The nanobody covered a mostly helical surface of a PaaX family transcriptional regulator from Sulfolobus islandicus, where leucine and isoleucine side chains lay among charged and polar ones, next to a short loop. All structures and binding effects described here were model predictions, and experiments might show otherwise.

Target sequence: MSKPLGEPKGLVEKCWNLSEVEQAYRAFLEKWNGVLEKVSSLKSNEAFVTRILLVHEYRKFLNIDSDLPEDLLPPNWIGYTAYDLFMKLREELTPKANEFFYKVYEP

Starting nanobody sequence: QVQLQESGGGLVAAGGSLRLSCAASGNISSIAIMGWYRQAPGKERELVASINRRGGAYYADSVKGRFTISRDNAKNTVYLAMASLKPEDTAVYYCAASRRYFYPSPGVSEDEYDYWGQGTQVTVSS

The predicted pose of the binder on its target:
């Protein structure tokens, strides 16, 4: 037996730092809840840029979530809350963002 | 603008049960989370329980296992089922709602909640 591999426990600990992931989600929630409060007052160009930024920042979590074992997540996993906020913001931003896009793109 | 109306408070003997109700009206689609706070005489208001639109619930340690929060989306109503009541549960219970998406925890400020009901008295006698 030339190479016994490490225990699965050690590999899981290296891959799953839930506290750091939670902190990143908390920062996302704080910033984007602030934006949600003001979304109705955004101009169409501001909504266009804001939707781009929202999608850019949220996509950073996609690799993190795909690596997390679902059975280790608490029932109220903070990532679910972040997803709900993301979807709400996209819904609220999209009409104004599309209004700007059609004005600029269609002569 | 959201209006919240509590009901179901009253006088109950220790060990008894009550169910509080909070009906929401107005721009209810803007509500991300609802919860219950309580304030006993001479004490600061404290979070008791909260529930998000997915049904995910949070409970303060002092009420875990005795209180259950639930929601009826068809009626836009949140309930607090209180069992095994103790004299220390005596307080005015307030319904609160937030437009913000947050993960409830012991450190969540009352400032995170945008709308408040008028309160309903719960009195637990020994």
């Amino acid at each position: 037996m030339s190479k016994p591999l490490g225990e699965p426990k050690g590999l899981v600990e290296k891959c799953w730092n839930l506290s750091e992931v939670e902190q990143a989600y908390r920062a996302f929630l704080e910033k984007w809840n602030g934006v949600l409060e003001k979304v109705s007052s955004l101009k169409s160009n501001e909504a266009f840029v804001t939707r781009i930024l929202l999608v850019h920042e949220y996509r950073k979590f996609l690799n993190i979530d795909s690596d997390l074992p679902e059975d280790l997540l608490p029932p109220n996993w903070i990532g679910y809350t972040a997803y709900d906020l993301f979807m709400k913001l996209r819904e609220e931003l999209t009409p104004k963002a599309n209004e700007f896009f059609y004005k600029v793109y269609e002569p | 603008q959201v209006q919240l109306q509590e009901s179901g408070g009253g006088l109950v003997a220790a060990g008894g049960s009550l169910r509080l109700s909070c009906a929401a009206s107005g721009n209810i689609s803007s509500i991300a989370i609802m919860g219950w706070y309580r304030q006993a005489p001479g004490k600061e208001r404290e979070l008791v329980a909260s529930i998000n639109r997915r049904g995910g619930a949070y409970y303060a340690d002092s009420v875990k296992g005795r209180f259950t929060i639930s929601r009826d989306n068809a009626k836009n109503t949140v309930y607090l089922a209180m069992a095994s009541l103790k004299p220390e549960d005596t307080a005015v219970y307030y319904c609160a709602a937030s437009r913000r998406y947050f993960y409830p925890s012991p450190g969540v400020s009352e400032d995170e909640y945008d709308y408040w009901g008028q309160g309903t008295q719960v009195t637990v006698s020994s």

Residues were numbered sequentially along each chain, without an antibody numbering scheme. At the start, binder R54 in CDR2 rested against target Y80 and formed a salt bridge with D84. CDR3 supplied the other main contacts: R100 met target N33 and E37, Y101 lay among L36, D84, L85 and K88, and Y103 leaned on I78. Each step modified the current lead, the best design up to that point. All substitutions were in the binder.

The first step, R99→I, replaced a CDR3 arginine that only grazed target L36. The variant underperformed in silico. Isoleucine made the same marginal contact, so the interface offered no explanation, although the arginine may have helped to shape the loop.

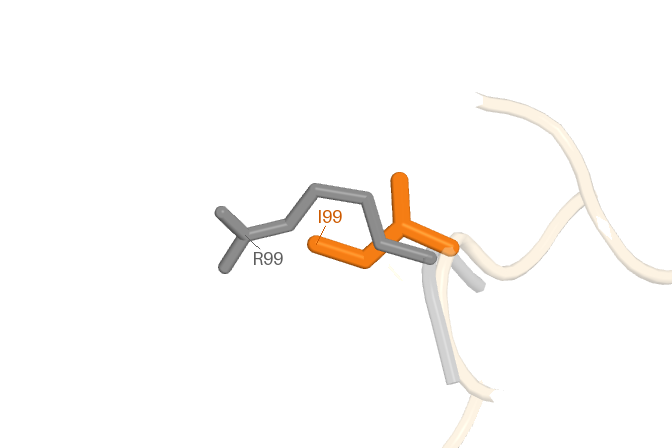
R99→I, with no target residue near enough to draw; close-ups show the old side chain in gray, the new one in orange and target residues in blue. These views use one predicted model apiece and draw its polar contacts as dashes; the text counts only contacts that most of the models share.

Y101→R exchanged the CDR3 ring that lay against target L36, D84, L85 and K88, at a position whose backbone hydrogen-bonded to N33. The calculation strongly disfavored it, and the complex could no longer be placed reliably. Arginine might have paired with D84, but a flexible, charged chain was probably a poor replacement for a flat ring between two leucines and a lysine.

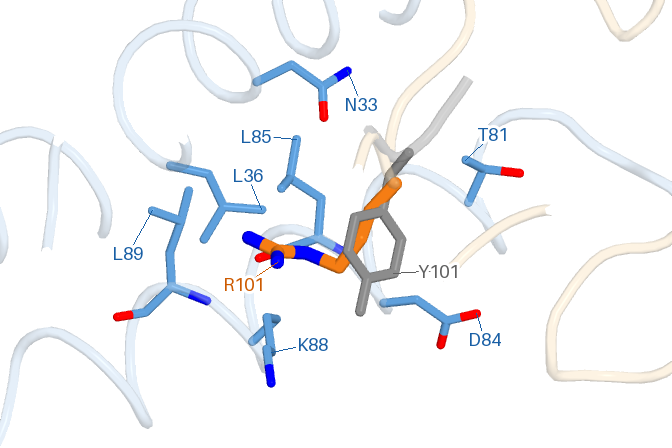
Y101→R overlaid on the lead's pose, near target N33, L36, D84, L85 and K88.

In CDR2, Y58→M altered a tyrosine that just brushed target N76. The result was expected to be a much weaker binder, and its binding mode was uncertain. So faint a contact did not explain the loss; the ring may have supported neighboring binder residues.

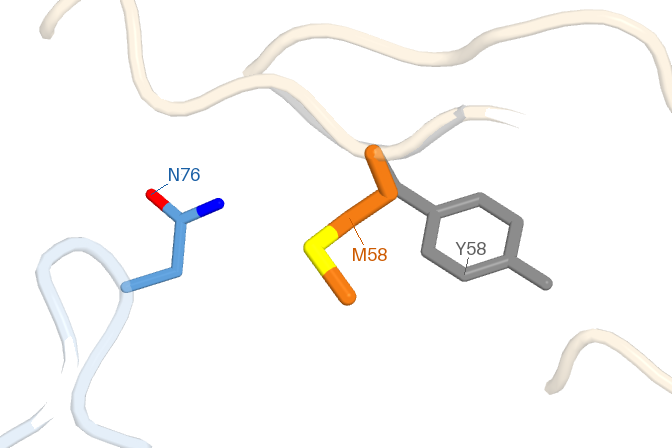
Y58→M overlaid on the lead's pose, beside target N76.

R99→Y put an aromatic ring in place of the arginine at the edge of target L36. This design was disfavored by the calculation and had no dependable pose. With isoleucine also falling short, arginine's charge or flexibility appeared useful here, though the contacts did not show how.

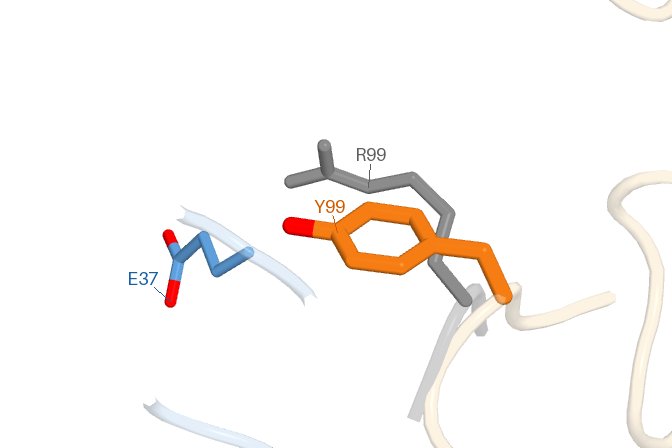
R99→Y with target E37.

Y58→K placed a positive charge where the tyrosine had skimmed target N76. It underperformed badly in silico, leaving the orientation of the binder unresolved. Two flexible chains, one neutral and one charged, had now fared alike, suggesting that the rigid ring mattered.

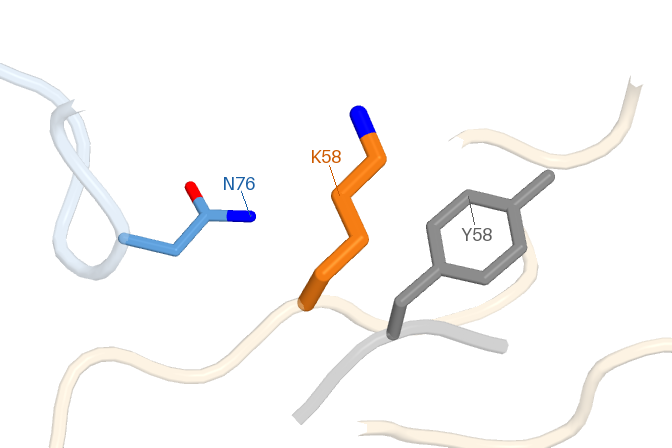
Y58→K beside target N76.

The next step combined R99→I, Y101→F and Y103→M in CDR3. The original residues had touched, respectively, target L36 faintly, the patch around L85, and I78. A weaker binder was predicted. F101 retained the tyrosine's contacts and I99 reached target E37, while M103 found no stable partner. Losing the I78 contact may have contributed, but R99→I had already been unfavorable alone.

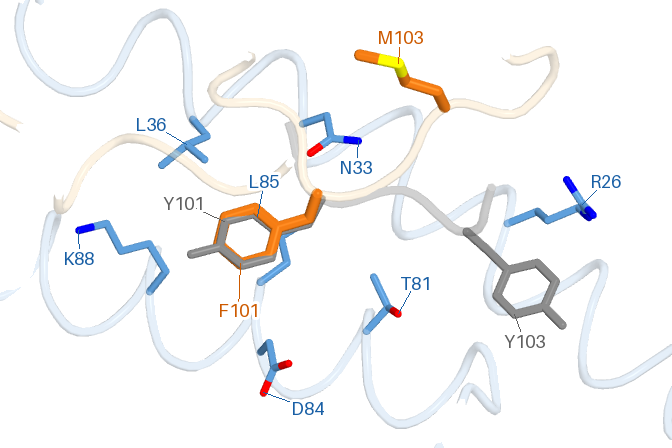
Y101→F and Y103→M, with target residues including R26, N33, L36 and L85.

R54→E, G56→L and Y103→F were introduced together. R54 had contacted target Y80 and paired with D84, G56 in CDR2 had barely reached N76, and Y103 had rested on I78. The combination underperformed in silico and yielded no trustworthy pose. Turning a salt bridge into a meeting of two negative charges was a plausible cause, though it could not be separated from the other changes.

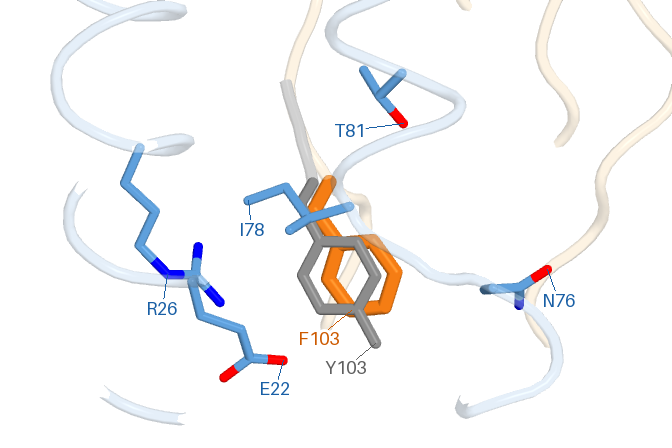
Y103→F with target E22, R26, N76, I78 and T81.

G56→L was then tested alone, adding a side chain where glycine had only skirted target N76. The calculation disfavored the substitution. Leucine did settle against N76, and binder Y103 gained a hydrogen bond to that residue's backbone, so the contacts did not account for the result. Glycine may have allowed a CDR2 backbone shape that leucine strained.

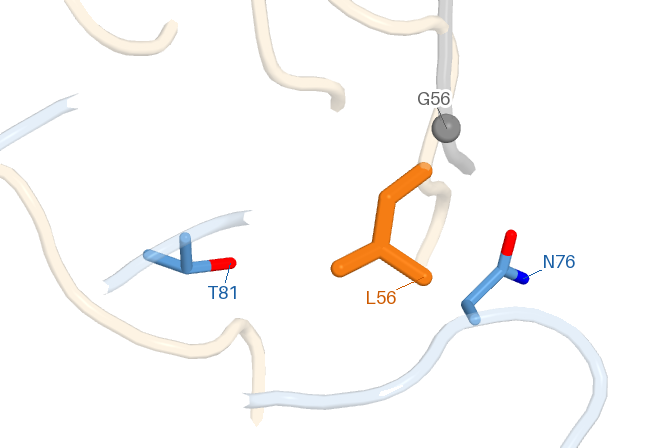
G56→L with target N76 and T81.

Y103→R replaced the ring resting on target I78 with a long, charged side chain. Predicted binding was far weaker, and no reliable arrangement of the complex emerged. Arginine probably covered the hydrophobic isoleucine less well, and nearby target R26 may have repelled it.

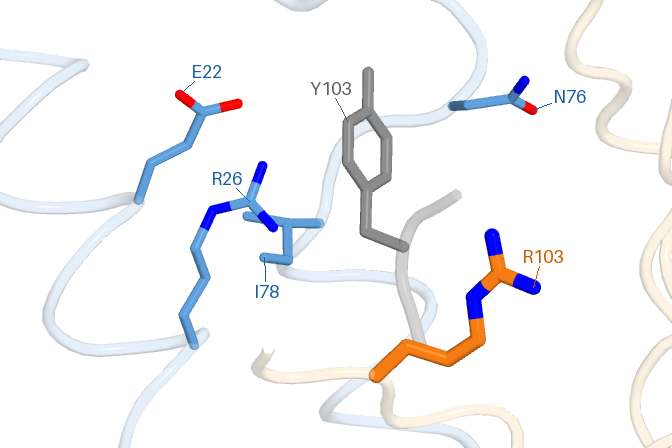
Y103→R overlaid on the lead's pose, near target E22, R26, N76 and I78.

Y101→T shortened the side chain that spanned target L36, D84, L85 and K88. The variant fell far behind the current lead in silico and could not be positioned with confidence. Threonine was presumably too small to cover this patch. Together with the arginine result, this pointed to a need for a broad, largely nonpolar ring.

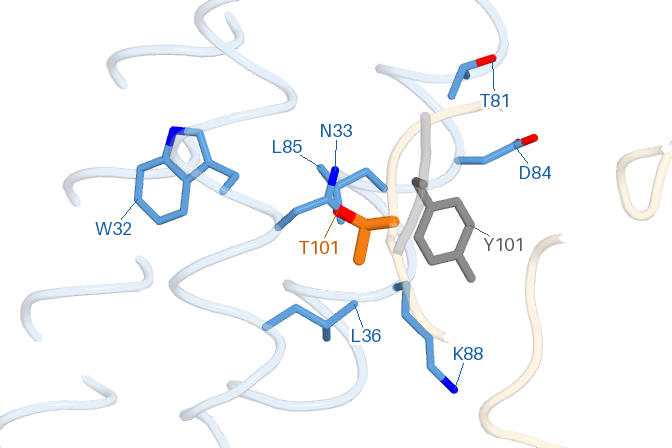
Y101→T overlaid on the lead's pose, near target W32, N33, L36, D84, L85 and K88.

Three consecutive CDR3 residues changed in R100→Q, Y101→W and F102→Q. R100 had touched target N33 and formed a salt bridge with E37, Y101 had covered the leucine patch, and F102 had lightly met N33 and T81. The design was expected to be a weaker binder, with an uncertain pose. Glutamine could not preserve the charge pair and tryptophan may have been too bulky, but neither effect was isolated.

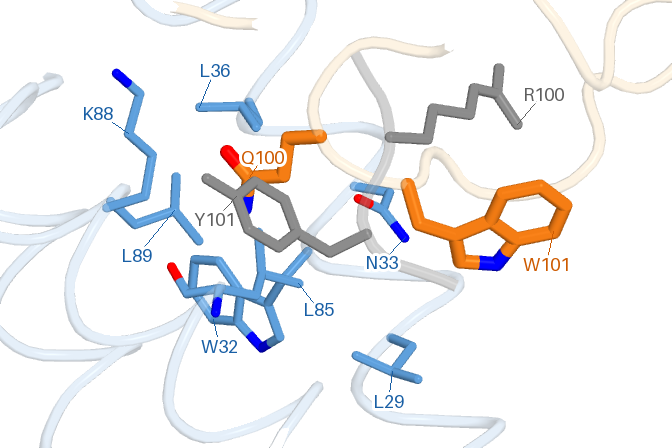
Y101→W and R100→Q overlaid on the lead's pose, near target residues including N33, L36, L85 and K88.

G56→P, R100→K and Y101→Q together altered the glycine near target N76, the arginine paired with E37 and the ring over L36 and L85. This set was heavily disfavored by the calculation, and its placement on the target was unresolved. Lysine preserved the charge, but glutamine removed the ring and proline restricted the backbone. Either resembled an earlier unfavorable change, and their shares remained unknown.

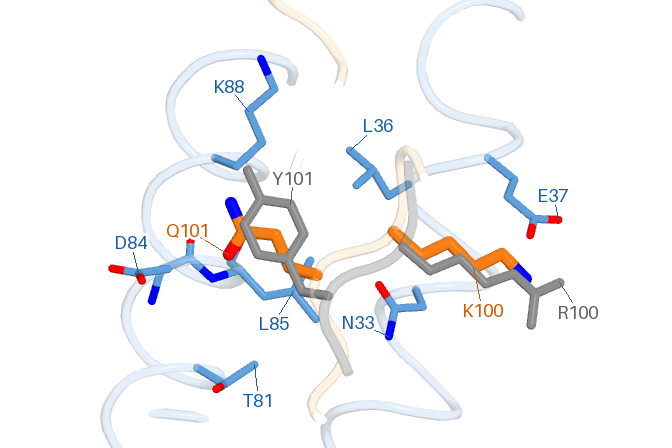
Y101→Q and R100→K overlaid on the lead's pose, near target N33, L36, E37, D84, L85 and K88.

Farther along CDR3, P106→E replaced a proline that had no lasting contact with the target. It outperformed the starting design in silico and became the current lead. E106 formed a salt bridge with target R26, and binder Y103 also came to rest against that arginine. The gain probably came from matching a target charge at a previously unused position, perhaps helped by a freer backbone.

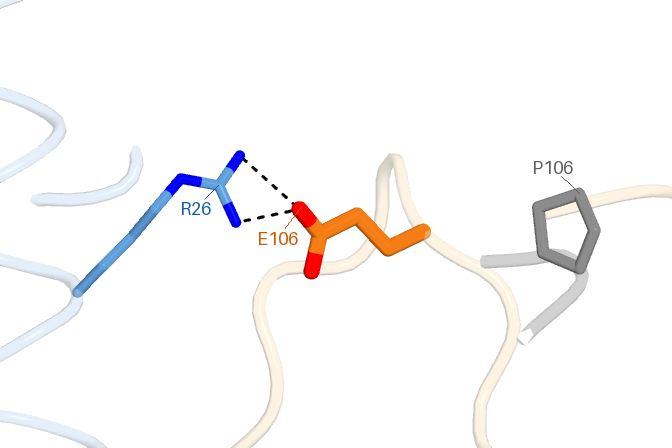
P106→E beside target R26, with the earlier binder overlaid on the new pose.

F102→I exchanged a CDR3 ring that only grazed target T81 for a smaller, branched side chain. The calculation favored it, and it was carried forward alongside E106. I102 remained marginal to the interface, but binder Y103 now touched target N76 and hydrogen-bonded to its backbone. Meanwhile, the E106 salt bridge disappeared, as did a backbone hydrogen bond that binder S29 in CDR1 had made to target K88. These mixed changes suggested a resettling of the loop without clearly explaining the gain.

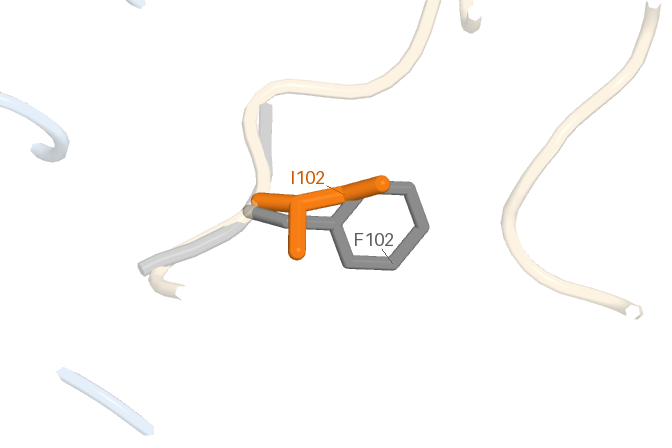
F102→I, with no target residue near enough to draw.

Y58→H, Y101→H and Y103→S replaced three tyrosines. In the current lead, Y58 had no persistent target contact, Y101 held the leucine patch and N33, and Y103 engaged N76 and I78. The variant was expected to be a far weaker binder. It adopted a different pose, in which H101 lay against target E70 and D71, hydrogen-bonding to E70, and S103 brushed D67. The smaller, more polar residues apparently could not hold the original site.

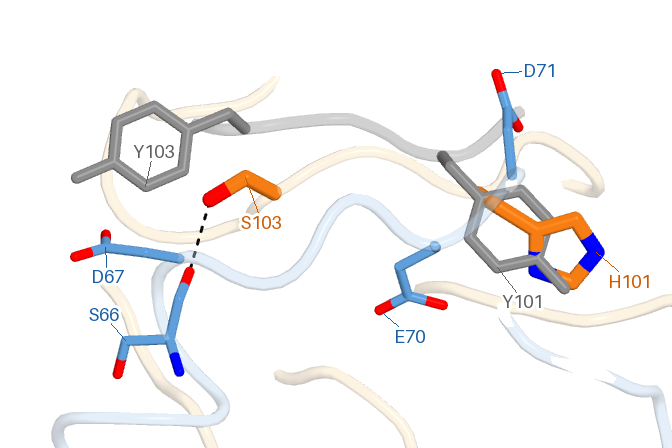
Y101→H and Y103→S near target S66, D67, E70 and D71, with the earlier binder overlaid on the new pose.

G56→L, at the glycine bordering target N76, was next applied to the lead carrying I102 and E106. It underperformed in silico. Leucine again pressed against N76 without benefit. The same result in two backgrounds supported the inference that glycine's small size or backbone freedom was useful.

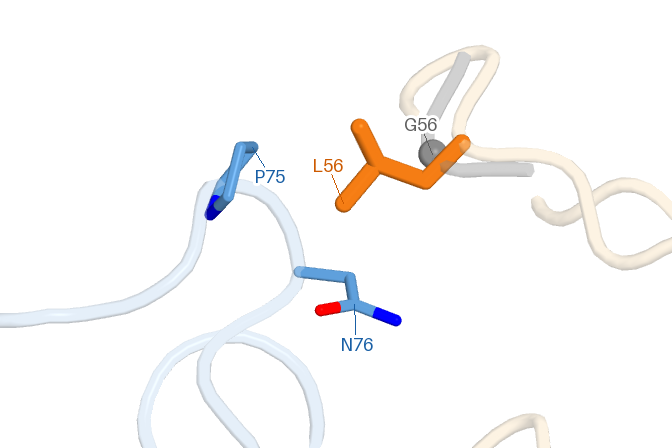
G56→L with target P75 and N76.

P104→L, S105→K and G107→P changed three CDR3 residues that had no sustained target contacts. This design was expected to be a stronger binder and replaced the current lead. The L104 backbone hydrogen-bonded to target N76, K105 formed a salt bridge with E22, and P107 stayed clear of the target. Binder Y103 gave up N76 and contacted E22, while the bonds from binder E106 to target R26 and from binder S29 to target K88 returned. Complementary charges and a reshaped loop probably helped, but no single substitution could be credited.

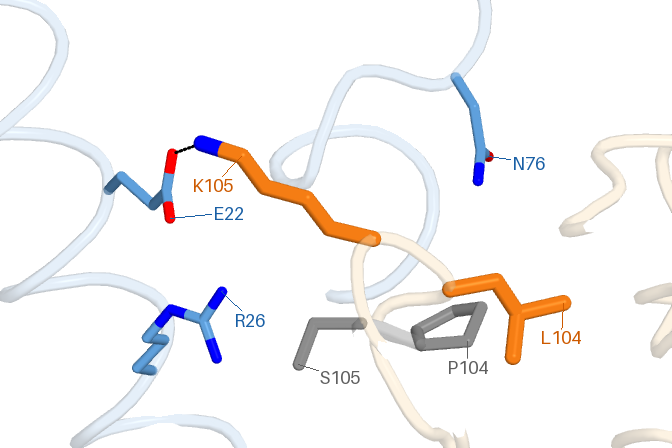
S105→K and P104→L with target E22, R26 and N76.

Y101→F removed only the hydroxyl from the residue that contacted target L36, D84, L85 and K88 and bonded to N33. The variant performed about equally in silico, and the lead kept its tyrosine. Phenylalanine preserved all those contacts, including the hydrogen bond, which came from the backbone. The ring therefore appeared to do the work, with little help from the hydroxyl.

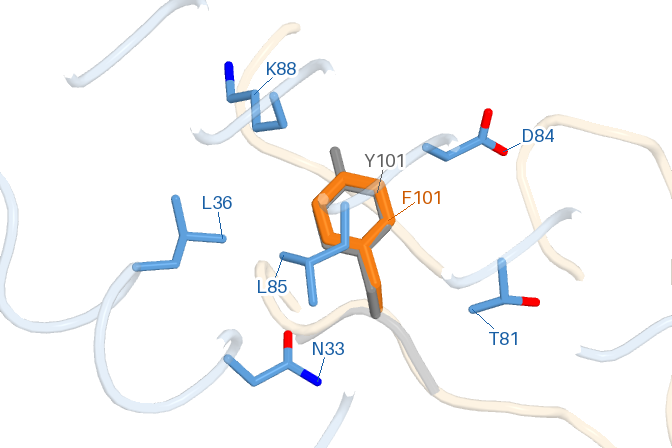
Y101→F with target N33, L36, T81, D84, L85 and K88.

The best design overall carried F102→I, P104→L, S105→K, P106→E and G107→P, all in CDR3. It far outperformed the starting nanobody in silico, and its interface was predicted with confidence.

Final nanobody sequence: QVQLQESGGGLVAAGGSLRLSCAASGNISSIAIMGWYRQAPGKERELVASINRRGGAYYADSVKGRFTISRDNAKNTVYLAMASLKPEDTAVYYCAASRRYIYLKEPVSEDEYDYWGQGTQVTVSS

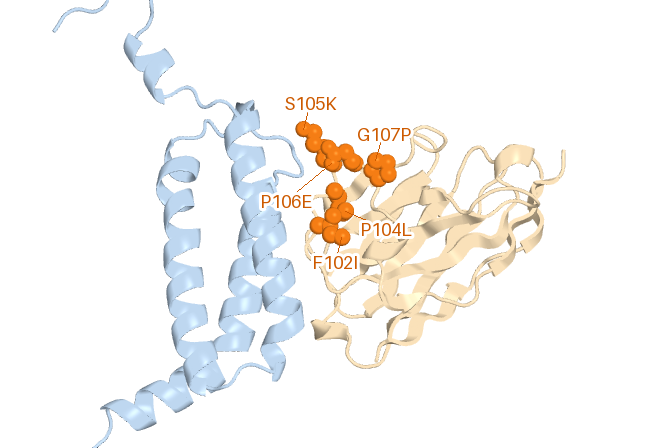
The whole final complex, with the target in pale blue, the binder in pale orange and side chains that differ from the start as orange spheres.

For this target, the predictions favored tyrosine or phenylalanine at binder position 101, covering target L36, D84, L85 and K88 while its backbone bonded to N33. They also favored keeping Y103 against target I78, R26 and E22. Around these rings, the preferred design matched the target's charges: binder R54 with D84, R100 with E37, K105 with E22 and E106 with R26. Only the last was tested by a single substitution, and E106 also lay close to the like-charged E22. Hydrogen bonds from binder N52 and the L104 backbone to target N76, and from the S29 backbone to K88, completed the interface.

The calculations disfavored small polar or charged residues at 101, arginine at 103, and the tested replacements of G56, Y58 and R99, even though those three hardly touched the target. They favored leaving the established contacts intact, using isoleucine at 102, and adapting the lightly engaged stretch of CDR3 to reach the target's charged side chains.